# A two-helix minibinder on a DUF3455 domain-containing protein

The surface this binder covers on its target, a DUF3455 domain-containing protein, runs from a group of strands, across a helix, to neighbouring loops. The strands offer hydrophobic side chains beside an acidic patch, while the helix and loops mix nonpolar, hydroxyl-bearing and basic ones. The 63-residue binder lays its first helix across this surface, and its second runs along the target's helix and loops.

Target sequence: MKLLFYLASVTLAFSASSVAAELTAEVPKGDPEFTAKAMSAAPADIGKDATIIRIGDGFKVTPIKTGTNGWTCAVDTTGEPWCADAAGLEWFKAISTKAEPPDKTGFVYMLAGDLGTSNHDPYATDKSHWVQTGPHVMIVGKAAHEMAASYPNSLDADPKCPYVMFPGTKYQHLMFPADVAGHS

Starting binder sequence: SDEEDIFFLAFIFFFFKQRVRQIALEAEEKGLSEEEIERKVDEAVEENRKLVEEFERRKRERR

Folding the sequences together gives this model.
Amino acid sequence: MKLLFYLASVTLAFSASSVAAELTAEVPKGDPEFTAKAMSAAPADIGKDATIIRIGDGFKVTPIKTGTNGWTCAVDTTGEPWCADAAGLEWFKAISTKAEPPDKTGFVYMLAGDLGTSNHDPYATDKSHWVQTGPHVMIVGKAAHEMAASYPNSLDADPKCPYVMFPGTKYQHLMFPADVAGHS
Amino acid sequence: SDEEDIFFLAFIFFFFKQRVRQIALEAEEKGLSEEEIERKVDEAVEENRKLVEEFERRKRERR
């Protein structure tokens, strides 16, 4: 009896199969692995019917799957997976062209977390005010801009709590952490 | 089509992010000034604006 419990304790100490995988910068080369990583950004009910897009070398767009629910999932060139609704994609266009965001509200799921960004400026090339957020949801556009005054807006944000990213800019948006254990 | 619009929106975002990342790598390697970095980012933004204008023009012509 005592020896059996000792062996069970030792076995549990060597069981690493329950350890969650950490987010990496890898962009999977195979379509099944890429799809799995892209879908990991959102709840299964969102990801299963989403459009899955790969942007390959030379910026070739490869549709892996055409979805039906209005969501689009991808693995970013940074290795960060996301799933965005239509308004979220329009917000991506606005930020990448310094245009006014559309008068809409969008959601971007990032339930695998991110690898960090400089919180002061969406166009930063340095690591000033670097914030890395665990599993989270982004609220972008009209409602996020209107609600921003109710959330912390420090450039050196605490990513374990809801906060404003890019505060004071046209692209300020809300970051809602979904997992308090993401930095173990 | 809606599919073409989705593909373009993803493309333009990824293209921009890759350009900014390349600028960041060059800035670190060569010690670029803040003015040079800002100019290069402004050029990347302007190239994206031109791509969007061309896409919207072609979209109107397909109607």

All structures and binding effects here are inferred by computation, not measured. Each round changes the best design so far and is compared with it, and changes carry forward only if the result scores above it.

## The loop edge around target Tyr123

Round 1 makes the change V20L in the binder's first helix, where Val20 only grazes target Tyr123, Ala124 and Thr125. Predicted affinity rises, and V20L is carried forward. Leu20 makes similarly light contact with target Pro122, Tyr123 and Thr125. The longer side chain may fill the space beside this loop better, though the contacts alone do not explain the gain.

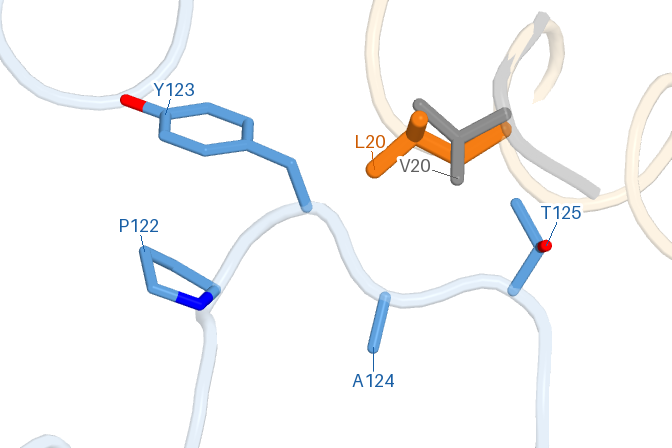
V20L, with the old side chain in gray, the new one in orange, and target Pro122, Tyr123, Ala124 and Thr125 in blue. The close-ups each come from a single predicted structure, whose polar contacts are dashed; the text counts only contacts that most of the models share.

Round 2 tries V45I in the second helix, where binder Val45 rests against target Thr97 and Lys98. The design scores level with the best so far. Ile45 keeps both neighbours and reaches target Tyr123, while binder Asp42 loses its salt bridge to target Lys98. These differences may cancel, or both may be minor.

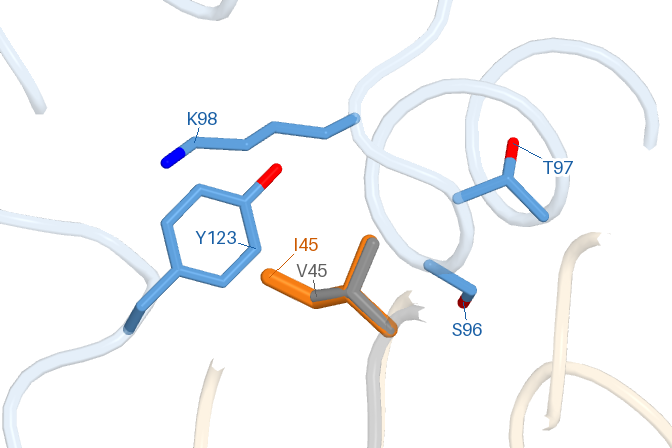
V45I beside target Ser96, Thr97, Lys98 and Tyr123.

## The first helix over the target's strands and helix

Round 3 introduces I6V at a binder residue that touches target Thr72 and Leu89. Predicted affinity is essentially unchanged. Val6 reaches the same partners, which suggests that isoleucine's extra carbon adds little here.

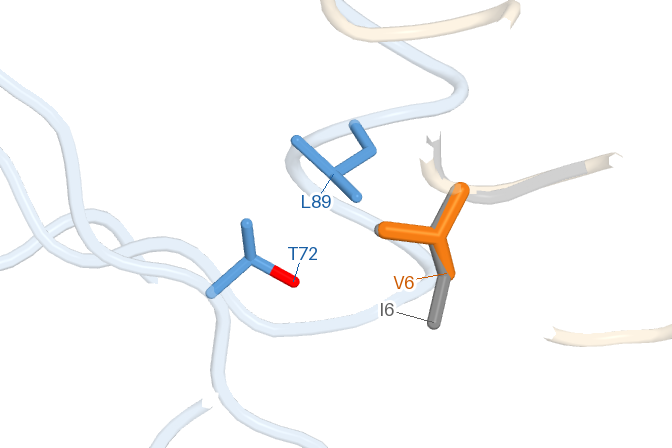
I6V with target Thr72 and Leu89.

In round 4, E3L replaces a binder glutamate that hydrogen-bonds to target Thr66. The two designs score about equally. Leu3 trades the hydrogen bond for nonpolar contact with the same threonine, so that bond appears replaceable.

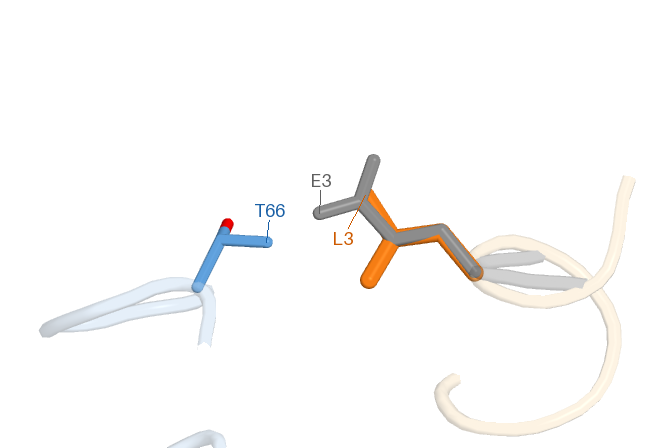
E3L next to target Thr66.

Round 5 tests F16M, where binder Phe16 lies against target Ser96 and Tyr123. The result is a tie by the score, and the change is set aside. Met16 keeps only the serine contact. Binder Leu20 now settles against target Tyr123, perhaps compensating for the missing ring, while binder Ala10 loses touch with target Ile53.

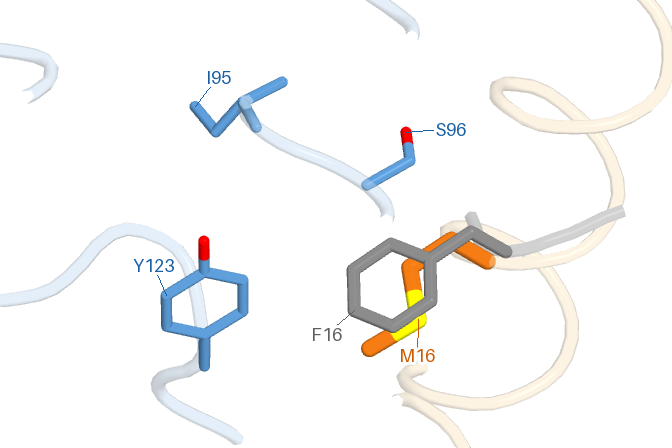
F16M with target Ile95, Ser96 and Tyr123.

Round 6 combines F11Y+F14Y+E56P. Binder Phe11 touches target Phe59, binder Phe14 sits among target Ile55, Ala74, Asp76 and Trp82, and binder Glu56 forms a salt bridge with target Lys93. The combination scores below the best design so far.

Tyr11 adds target Ile55 and Val61, and Tyr14 exchanges target Ala74 and Trp82 for Thr77. Pro56 has no lasting partner, and binder Ala10 again leaves target Ile53. Burying new hydroxyls may be costly, and proline both removes the salt bridge and tends to disrupt a helix, but the three changes cannot be judged separately.

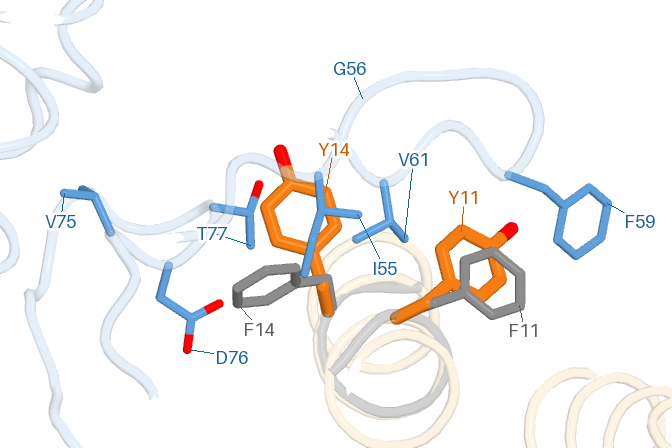
F14Y and F11Y among target Ile55, Phe59, Val61, Asp76 and Thr77.

## Along the target's helix

Round 7 makes R49Q. Binder Arg49 leans on target Thr97 and hydrogen-bonds to its backbone. Predicted affinity holds steady. Gln49 preserves both interactions, so a neutral hydrogen-bond donor seems to serve as well as a charged one.

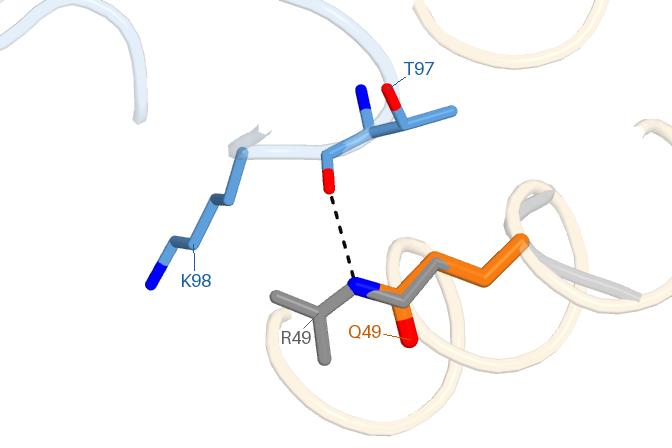
R49Q beside target Thr97 and Lys98.

Round 8 brings L9F to a binder position touching target Leu89 and Lys93. It scores on a par with the best design so far. Phe9 adds contact with target Glu90, but binder Glu3 loses its bond to target Thr66 and binder Ala10 its contact with target Ile53. The ring seems to redistribute contacts without net benefit.

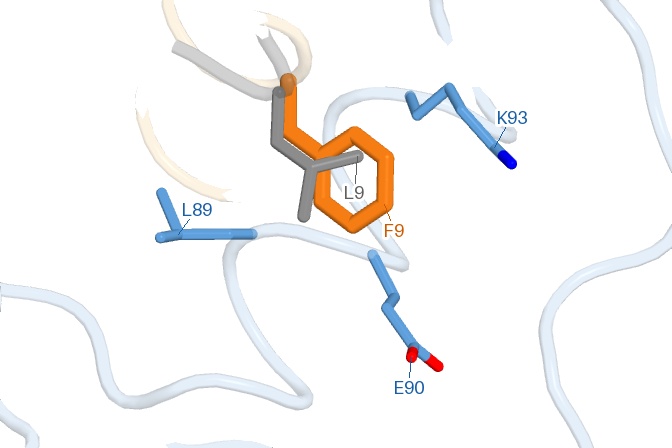
L9F with target Leu89, Glu90 and Lys93.

## The acidic patch and target Phe59

Round 9 applies F15Y+K17E+A24Y. Binder Phe15 touches target Phe59, binder Lys17 forms salt bridges with target Asp76 and Glu80, and binder Ala24 meets target Thr125. Predicted affinity falls sharply.

Tyr15 and Tyr24 keep the old partners, the latter adding target Lys127, while binder Ile6 loses target Leu89. Glu17 hydrogen-bonds to target Thr77, but the salt bridges are gone and its negative charge lies close to target Asp76. That reversal is the likeliest cause, although it is not tested alone.

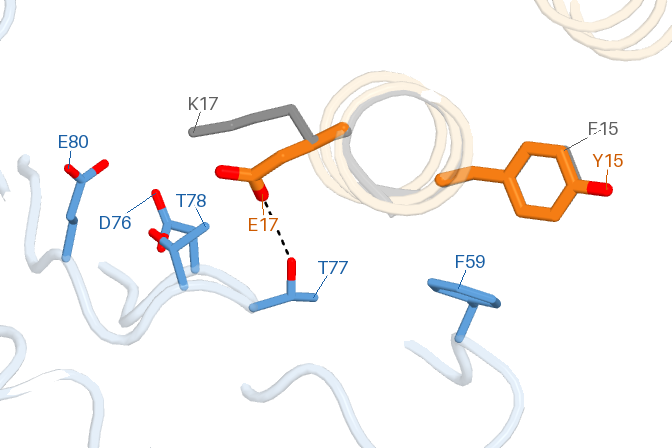
K17E and F15Y with target Phe59, Asp76, Thr77, Thr78 and Glu80.

In round 10, Q18S shortens a binder side chain that lies against target Phe59. The score hardly moves. Ser18 still touches that ring, suggesting that glutamine's length is not needed.

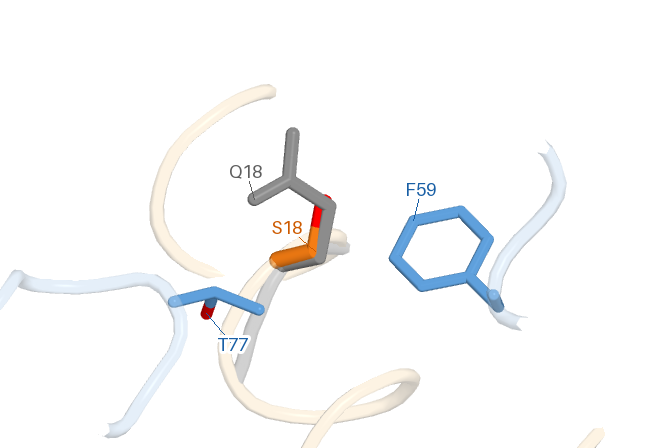
Q18S near target Phe59 and Thr77.

Round 11 joins F13M+K17E+I37F. Binder Phe13 contacts target Trp82 and Phe92, binder Lys17 pairs with target Asp76 and Glu80, and binder Ile37 touches target Thr125. This design is far inferior by the score.

Met13 and Phe37 retain their predecessors' partners, and binder Asn48 touches target Ser96 but no longer hydrogen-bonds to its backbone. Glu17 again sits near target Asp76, with hydrogen bonds to the side chain and backbone of target Thr77. Two large losses now share K17E amid different companions, which strengthens the inference that this patch favors a positive charge.

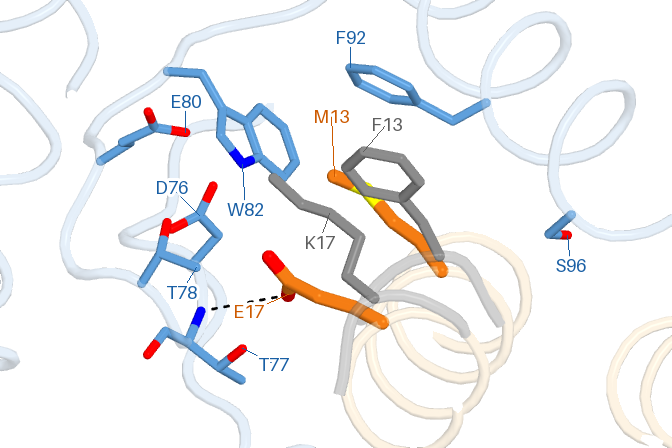
K17E and F13M with target Asp76, Thr77, Glu80, Trp82 and Phe92.

Round 12 tests Q18H+D42K+R49L. Binder Gln18 touches target Phe59, binder Asp42 pairs with target Lys98, and binder Arg49 hydrogen-bonds to the backbone of target Thr97. Predicted affinity falls.

His18 and Leu49 stay against their partners, but leucine cannot make the hydrogen bond, and Lys42 finds no stable contact. Binder Ala10 and Ile37 also part from target Ile53 and Thr125, respectively. The salt bridge disappears without net cost in round 2, so the missing hydrogen bond or a new positive charge near target Lys98 may matter more, though neither is isolated.

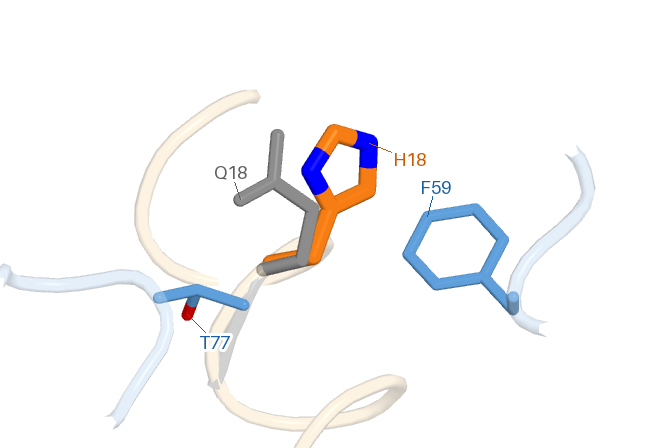
Q18H near target Phe59 and Thr77.

## The binder's hydrophobic face and its flanks

Round 13 makes F7M+F14V+F16M. Binder Phe7 covers target Ile53, Val61 and Pro63; binder Phe14 meets target Ile55, Ala74, Asp76 and Trp82; and binder Phe16 touches target Ser96 and Tyr123. The design scores above the best so far, and all three changes are carried forward alongside V20L.

Met7 keeps target Val61 and Pro63, Val14 contacts target Ile55, Asp76 and Thr77, and Met16 keeps target Ser96. Binder Glu3, Ala10 and Ile12 gain contact with target Pro63, Trp82 and Ser96, respectively, while binder Asp42 loses its salt bridge. Smaller side chains may let the helix sit more snugly. F16M alone is neutral in round 5, which points to the other two changes or to their combination with it.

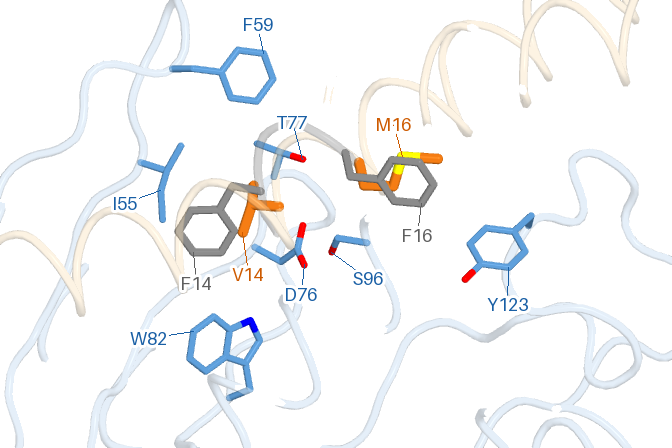
F14V and F16M with target Ile55, Asp76, Thr77, Trp82, Ser96 and Tyr123.

Round 14 introduces S1M+L9A+A24G. Binder Ser1 has no regular partner, binder Leu9 touches target Leu89 and Lys93, and binder Ala24 meets target Thr125. Predicted affinity stays about where it is.

Met1 reaches target Ala86 and Leu89, Ala9 keeps only target Leu89, and Gly24 just brushes target Thr125. Binder Phe8 picks up target Lys93, while binder Val52 loses target Thr97. The new contacts may offset those trimmed away.

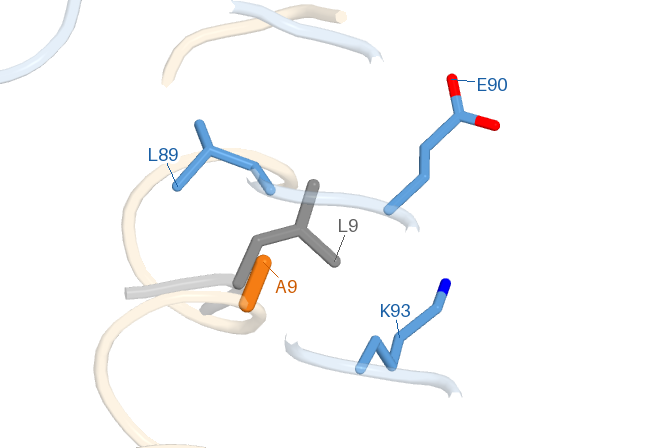
L9A with target Leu89, Glu90 and Lys93.

Round 15 returns to V45I on the updated binder, whose Val45 still touches target Thr97 and Lys98. Once more the designs score alike. Ile45 adds target Tyr123 as before, and this time binder Phe13 loses target Trp82. The extra reach appears to bring no net gain in either setting.

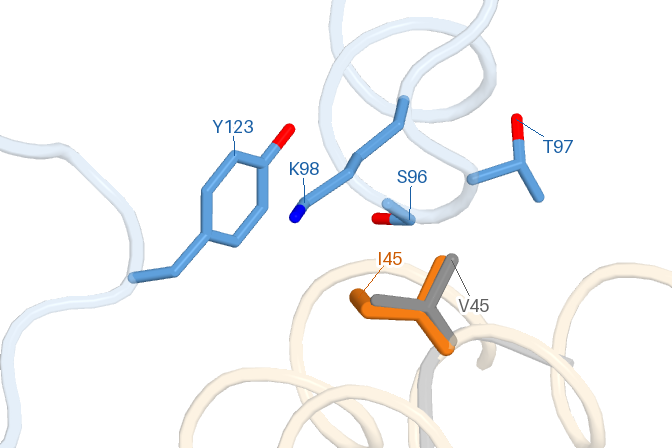
V45I with target Ser96, Thr97, Lys98 and Tyr123.

Round 16 combines F11R+F15Y+V45I. Binder Phe11 lies on target Phe59 and Val61, binder Phe15 on target Phe59, and binder Val45 on target Thr97 and Lys98. The result is inferior by the score.

Arg11 keeps target Val61 but exchanges its packing against target Phe59 for a backbone hydrogen bond. Tyr15 stays on that phenylalanine, Ile45 adds target Tyr123, and binder Ile12 loses target Ser96. Since V45I alone is neutral, a charge on the hydrophobic strand surface is a plausible cause, though F15Y may contribute.

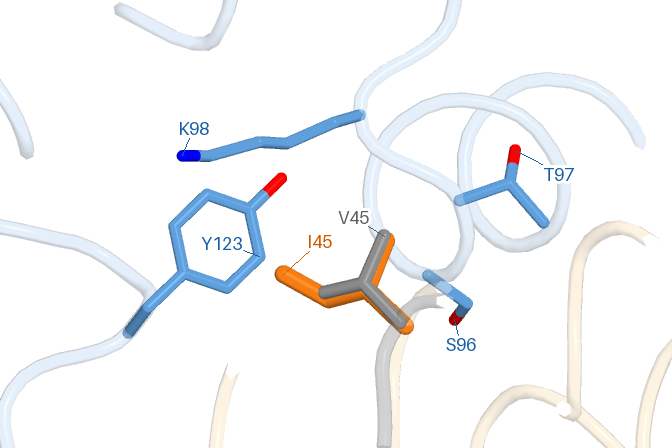
V45I, one of this round's changes, beside target Ser96, Thr97, Lys98 and Tyr123.

Round 17 tries E3L+V45I+R49Q. Binder Glu3 touches target Pro63 and hydrogen-bonds to target Thr66, binder Val45 meets target Thr97 and Lys98, and binder Arg49 bonds to the backbone of target Thr97. Predicted affinity shows no clear shift.

Leu3 keeps only target Pro63, Gln49 preserves the backbone bond, and binder Ile45 and Met16 both reach target Tyr123. These changes are each neutral in earlier rounds and seem to gain nothing from one another.

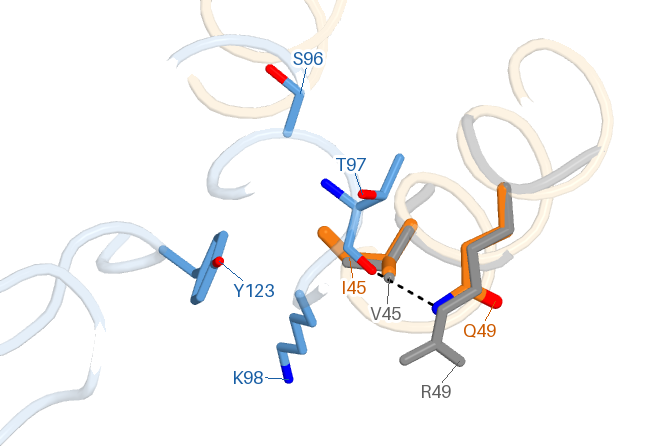
V45I and R49Q with target Ser96, Thr97, Lys98 and Tyr123.

## The interface as a whole

The best design overall comes from round 13 and carries F7M+F14V+F16M+V20L. It scores far above the starting design, and its interface is predicted with confidence.

Final binder sequence: SDEEDIMFLAFIFVFMKQRLRQIALEAEEKGLSEEEIERKVDEAVEENRKLVEEFERRKRERR

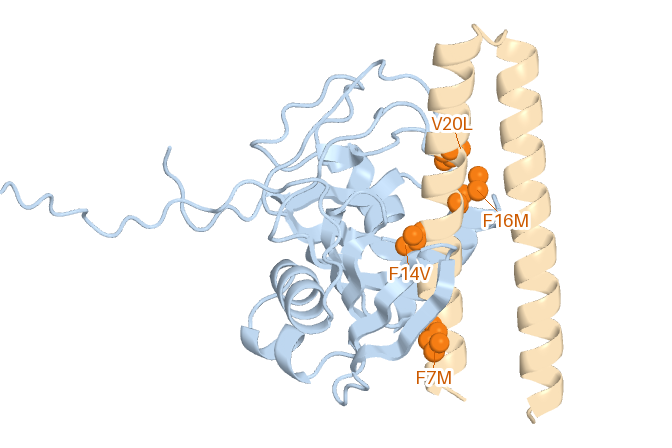
The whole final complex, with the target in pale blue, the binder in pale orange, and the side chains changed by F7M+F14V+F16M+V20L as orange spheres.

The predictions favor a hydrophobic first helix with a well-placed positive charge. Binder Lys17 pairs with target Asp76 and Glu80, binder Phe11 and Phe15 lie against target Phe59, and binder Phe13 meets target Trp82, Phe92 and Ile95. More bulk is not always preferred: methionine at binder positions 7 and 16 with valine at 14 is favored, as a set, over three phenylalanines. At binder position 20, beside target Tyr123, leucine is favored over valine, the only gain traced to a single change.

On the second helix, the models accept valine or isoleucine at binder position 45, and arginine or glutamine at 49, either of which hydrogen-bonds to the backbone of target Thr97. Binder positions 3, 6, 9 and 18 tolerate the single changes tried without predicted benefit.

The predictions weigh most heavily against a negative charge at binder position 17. More tentatively, they disfavor arginine at 11, tyrosine at 11, 14 or 15, lysine at 42, leucine at 49 and proline at 56. All of these warnings come from combined changes, but together they suggest keeping the binder positive at the acidic patch, nonpolar over the hydrophobic strands, and able to hydrogen-bond at the end of the target's helix.